# Fitting a nanobody to a Sorangium ester cyclase

The binder covered a mostly helical surface of an ester cyclase from Sorangium. Small alanines and a methionine offered nonpolar packing there, alongside glutamine, lysine and glutamate side chains and neighbouring loops.

Target sequence: MSTHDLKSLYREYVEAVWHRRNVAAADDYFTDDVVDHAAPPQQGPGLAGLKATFAMFLEAFPDFHITIEDLIAEGDKLVARVSFTGTHRGAYHGIPATNRAIASGGTHIVRYVGKKVAEHWAHSDDLRTRQQLGLLPAPGQ

Starting nanobody: DVQLVESGGGLVQPGGSLRLSCAASESITSTDMLAWYRQGPGEQRELVAVIFPSGFIIYADSVKGRFTISRDNAKNMVYLLMSNLRPEDTAVYYCNRNFDTPWGQGTQVTVSS

The predicted pose of the binder on its target:
Amino acid sequence: MSTHDLKSLYREYVEAVWHRRNVAAADDYFTDDVVDHAAPPQQGPGLAGLKATFAMFLEAFPDFHITIEDLIAEGDKLVARVSFTGTHRGAYHGIPATNRAIASGGTHIVRYVGKKVAEHWAHSDDLRTRQQLGLLPAPGQ
Amino acid sequence: DVQLVESGGGLVQPGGSLRLSCAASESITSTDMLAWYRQGPGEQRELVAVIFPSGFIIYADSVKGRFTISRDNAKNMVYLLMSNLRPEDTAVYYCNRNFDTPWGQGTQVTVSS
Repeated sequence: MSTHDLKSLYREYVEAVWHRRNVAAADDYFTDDVVDHAAPPQQGPGLAGLKATFAMFLEAFPDFHITIEDLIAEGDKLVARVSFTGTHRGAYHGIPATNRAIASGGTHIVRYVGKKVAEHWAHSDDLRTRQQLGLLPAPGQ
Repeated sequence: DVQLVESGGGLVQPGGSLRLSCAASESITSTDMLAWYRQGPGEQRELVAVIFPSGFIIYADSVKGRFTISRDNAKNMVYLLMSNLRPEDTAVYYCNRNFDTPWGQGTQVTVSS
């Protein structure tokens, strides 16, 4: 699988799952036993857990949008630097809707087996996001 | 914070059915996500089913077609109807609201031999 092919698969996944808001489409892009090293404690293992986290996020942010800023591929791994926007309209990890906007970002690393992601890491600017939601004080407050 | 209380577990033969219930001490609203998890002997706790505010439902592959999650917001209840039970379904079952912590005591389901 070429590096160009991995980048295309990742763009397809973002469109199919996130922009079309179709959690079931994840079946086409992830292995059933995918390992998510970025999983929150409640997610649980495998694709079922990952889909539950996707659905929670989509329910909490009905207008969620991801912009792919960079894609870097080598061997069987792809790195995506992304930014995202949304408005907090629903429950998210027990936090009721704040109606505040977010504009944040992160880096995702995925390992492919064939056309499907088998392993995932992520490092996101969670501090910025929590500050935007009013869950943490801004600097100087 | 008063927790969710699970009930309805027991000993059942393979192929049998059970209905698990979870009573919430706080009001369940239409905006809540409600889930069932289970933990077998020596295993990690795993997601069994979740029902979202939109009505979207996710089941673990191992239980799809055999288990049904439902909710009754007026009674502050969430249910898990388990059918065609197998020995590997033996576990402590826990309910969960909004993917929050902590966990309750759970209810033991044992599917004999």

All structures were computed, and every verdict on binding came from a prediction rather than a measurement. Numbering runs sequentially along each chain and follows no antibody convention.

At the start, the binder's CDR2 loop laid F52, F56 and I58 against the target's helices, while S54 hydrogen-bonded to target E59. In CDR3, F99 rested on target Q42, A52 and M56, and N98 met the target loop carrying A91 and G94. This nanobody was the first working design.

## 1. I58F

The prediction for I58F was a setback. In CDR2, I58 had lain against target K51 and A52, but the mutant could not be placed reliably. The larger, rigid ring may have been a poor fit beside that helix, and isoleucine stayed.

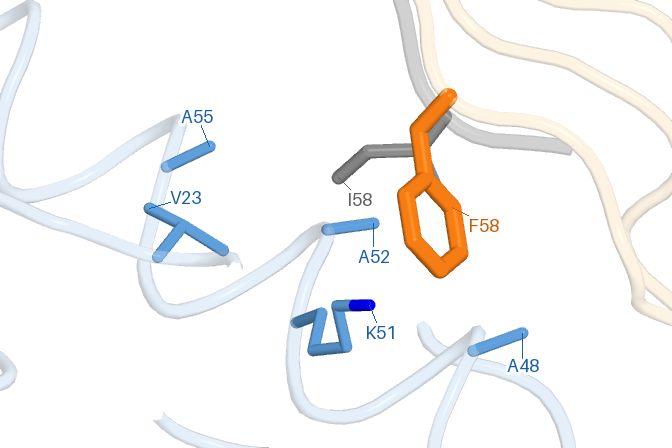
I58F overlaid on the earlier pose, with the old side chain gray, the new one orange, and target residues including K51 and A52 blue. Only one of the repeated predictions is pictured each time, with dashes for its possible hydrogen bonds; only those that persist from model to model count as bonds in the text.

## 2. F99I

The likely effect of F99I was weaker predicted binding. The CDR3 ring had contacted target Q42, A52 and M56, and without it no dependable pose emerged. Isoleucine is also hydrophobic, so the site probably needed the ring's breadth as well. F99 was retained.

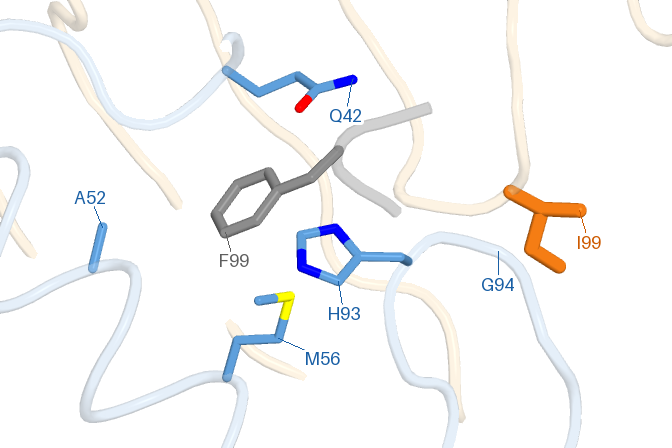
F99I overlaid on the earlier pose, near target Q42, A52 and M56.

## 3. F56Y

F56Y left the nanobody a stronger predicted binder. Both rings at this CDR2 position rested on target V23 and A55, so the contacts did not explain the gain. A hydroxyl may simply have suited a partly exposed site. The change entered the working design.

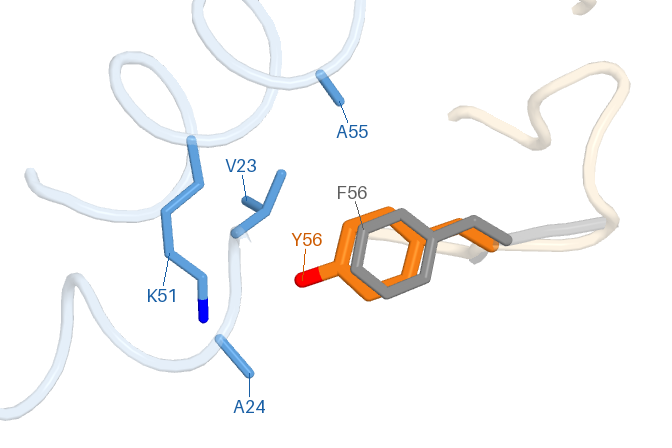
F56Y beside target V23 and A55.

## 4. Y56V

Y56V was computed to outperform the working design. Valine gave up the ring's packing on target V23 and A55 and only grazed target E59, while binder framework residue E46 gained contact with target P45. An aromatic ring was evidently dispensable here, and removing it perhaps let the nanobody settle differently. V56 was carried forward.

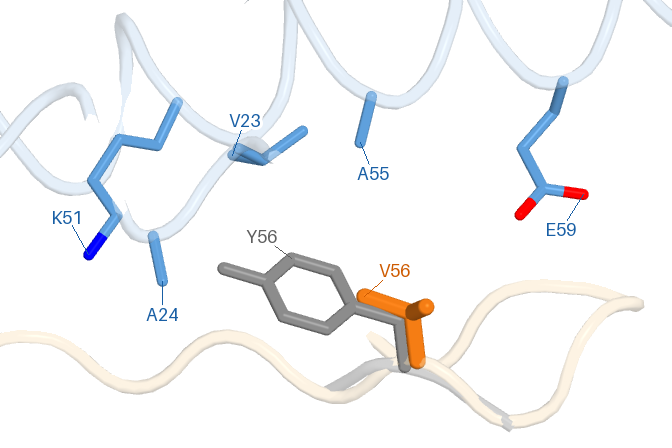
Y56V with target V23, A55 and E59.

## 5. Y59L

Predicted affinity decreased following Y59L. Tyrosine and leucine at this CDR2 position each merely brushed target A48, leaving the loss unexplained by contacts. The ring might have helped support the binder's own structure. The working design kept Y59.

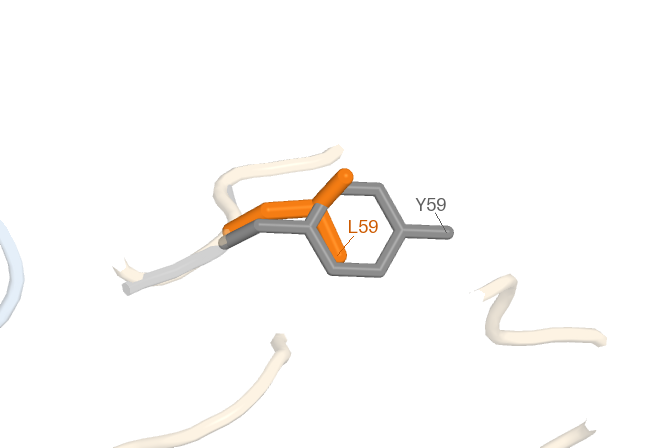
Y59L, with no target residue near enough to be drawn.

## 6. F99Y

With F99Y, modelled binding deteriorated sharply. Phenylalanine had fitted against target Q42, A52 and M56, whereas the mutant's placement was uncertain. Burying a hydroxyl costs energy unless it finds room and a partner. Together with F99I, this suggested a site selective for both shape and nonpolar character, and F99 remained.

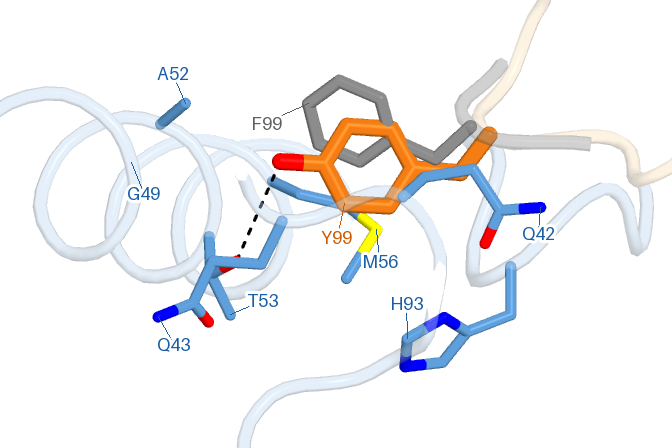
F99Y among target Q42, A52, T53, M56 and H93.

## 7. N98K

N98K amounted to a large predicted setback and was dropped. In CDR3, N98 had formed a backbone-to-backbone hydrogen bond with target G94; the mutant had no trustworthy pose. Lysine has the same backbone groups, so its long, charged side chain may have disturbed the loop's shape or its approach.

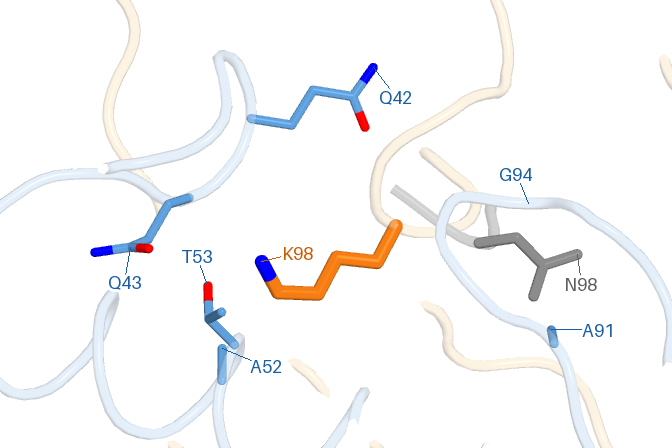
N98K with target residues including Q42, A91 and G94.

## 8. P53S

The effect of P53S was much weaker computed binding. P53 in CDR2 had made only glancing contact with target E59, yet the serine mutant found no convincing position on the target. Proline restricts the backbone and may have held neighbouring F52 and S54 in place. It was kept.

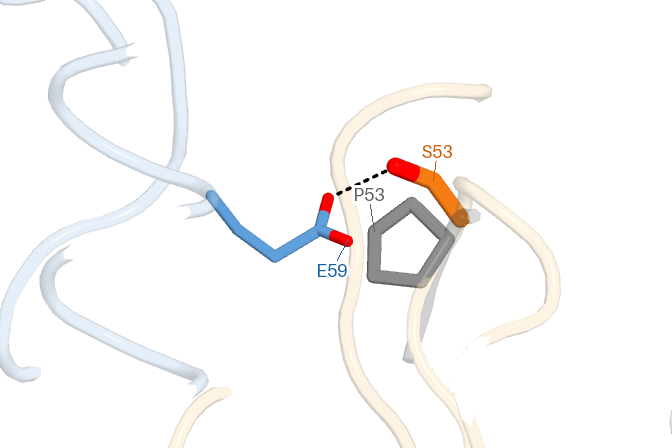
P53S near target E59.

## 9. P53H

P53H left a far weaker binder in the prediction and was discarded. Where proline had skimmed target E59, no contacts could be assigned securely to histidine. The failure of both a small polar residue and a bulkier ring pointed toward a need for proline's backbone geometry.

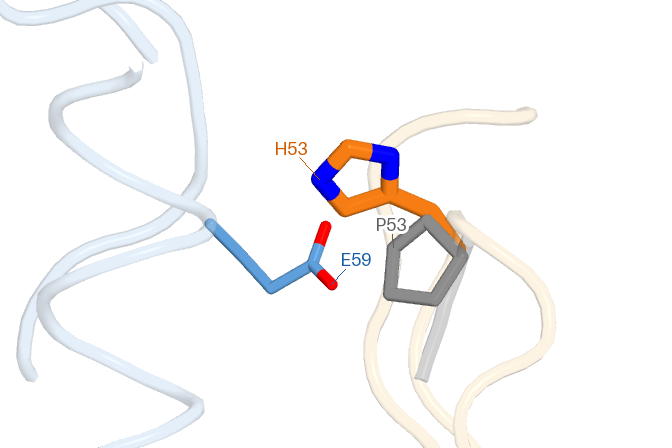
P53H near target E59.

## 10. N98T

N98T was predicted to underperform the working design by a wide margin. The pose became uncertain, and with it the backbone bond to target G94. Threonine is neutral and compact, so charge and length could not explain both failures at this position. Asparagine, which stayed, may have allowed a turn that neither replacement favored.

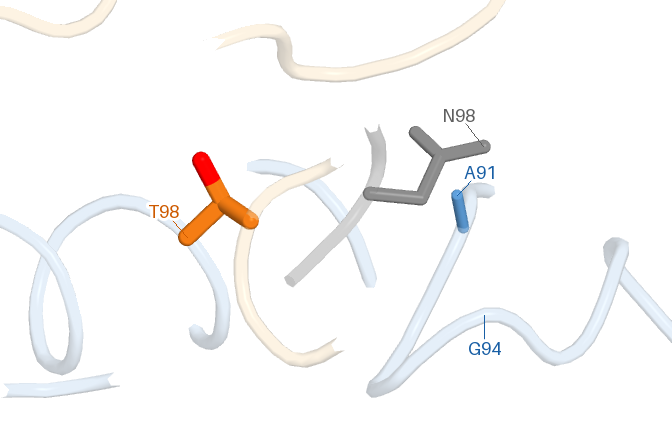
N98T overlaid on the earlier pose, beside target A91 and G94.

## 11. F52M

Computed affinity increased following F52M. In CDR2, methionine preserved the ring's contacts with target A55, M56 and E59 but lost target A52, while binder framework residue L47 gained packing against target A48. A flexible nonpolar chain may have followed the helix more comfortably than a rigid ring. M52 joined the working design.

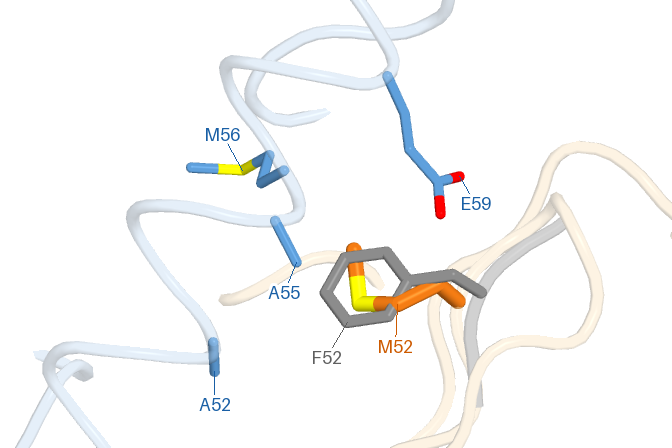
F52M against target A52, A55, M56 and E59.

## 12. I58P

With I58P, predicted binding deteriorated greatly. Isoleucine's packing on target K51 and A52 gave way to an unresolved pose. Proline has less reach and lacks a backbone amide hydrogen, so it may have distorted the strand. Since phenylalanine had also failed, the site seemed particular about shape, and I58 stayed.

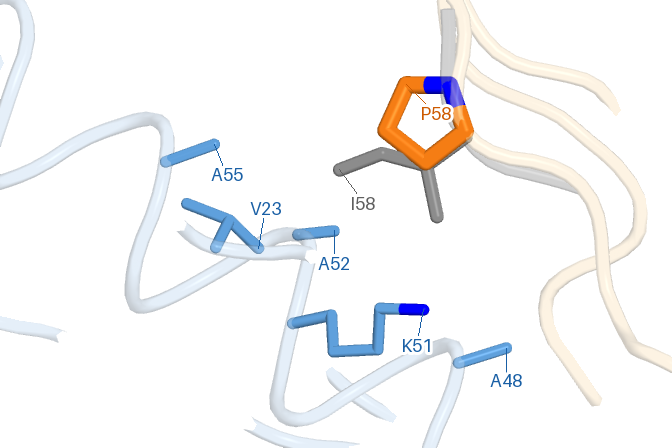
I58P overlaid on the earlier pose, near target K51 and A52.

## 13. T31N

T31N was a predicted improvement and was adopted. In CDR1, threonine had scarcely reached target A91, whereas asparagine lay against both A91 and P96. Binder P53 also gained contact with target A91, and binder N98 gained packing and a backbone hydrogen bond with target H93, although binder I58 lost target A52. The longer side chain plausibly helped seat the nanobody against this target loop.

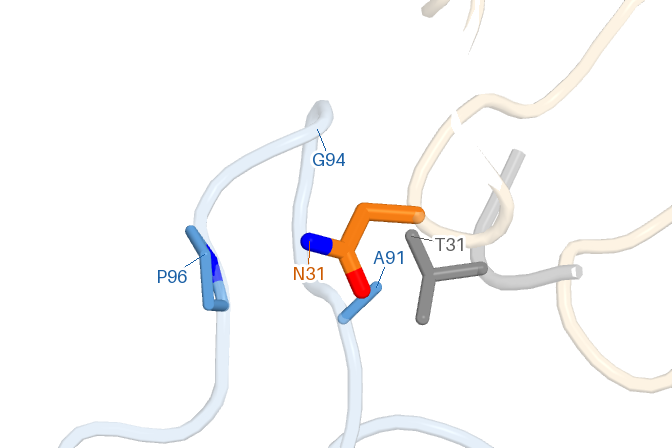
T31N with target A91, G94 and P96.

## 14. T101E

T101E was predicted to make binding neither stronger nor weaker. T101 in CDR3 had made a backbone hydrogen bond to target Q42, and glutamate hydrogen-bonded to the same residue. Exchanging these polar interactions apparently offered little, so the working design kept threonine.

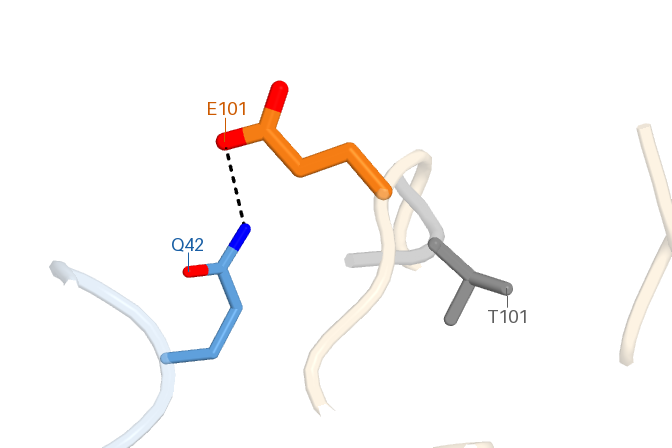
T101E beside target Q42.

## 15. Y59W

Y59W left a roughly equal predicted binder and was not adopted. Like tyrosine, tryptophan hardly touched target A48. Elsewhere, binder I58 regained target A52 while binder F99 lost target M56, shifts that may have cancelled. Set beside Y59L, the result suggested a preference for an aromatic residue here.

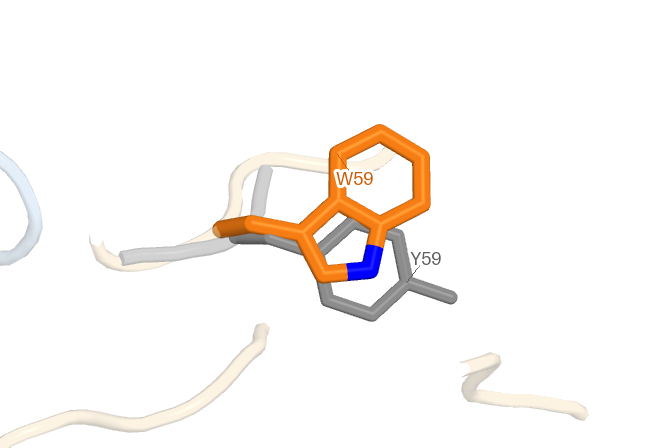
Y59W, with no target residue near enough to be drawn.

## The final design and what the target favored

The best design combined T31N, F52M and F56V, the last reached by way of tyrosine. It was predicted to bind far better than the starting nanobody, and its interface was modelled with confidence.

Final sequence: DVQLVESGGGLVQPGGSLRLSCAASESITSNDMLAWYRQGPGEQRELVAVIMPSGVIIYADSVKGRFTISRDNAKNMVYLLMSNLRPEDTAVYYCNRNFDTPWGQGTQVTVSS

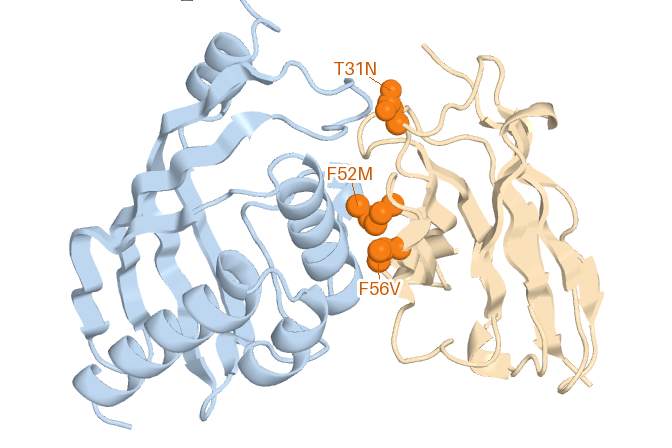
The whole final complex, with the target pale blue, the binder pale orange, and side chains that differ from the start as orange spheres.

In this model, binder F99 sat among target P40, Q42, Q43, A52, T53, M56 and H93. Binder Y37 and T101 hydrogen-bonded to target Q42, and binder S54 to target E59. Framework residues Q44, E46 and L47 covered the target stretch from P45 to G49. Binder D61 and K64 lay near like charges on target D32 and K51, respectively, possible liabilities that no mutant tested.

For the helical face, the predictions favored nonpolar binder side chains of particular shapes: phenylalanine at 99, flexible methionine at 52 and branched isoleucine at 58, with valine preferred to either ring at 56. Against the target loop from A91 to P96, they favored asparagine at binder positions 31 and 98. They also favored proline at 53 and an aromatic residue at 59, probably as structural support. They argued against adding a hydroxyl or removing the ring at 99, placing phenylalanine or proline at 58, using lysine or threonine at 98, and assuming that a residue with little target contact was free to change.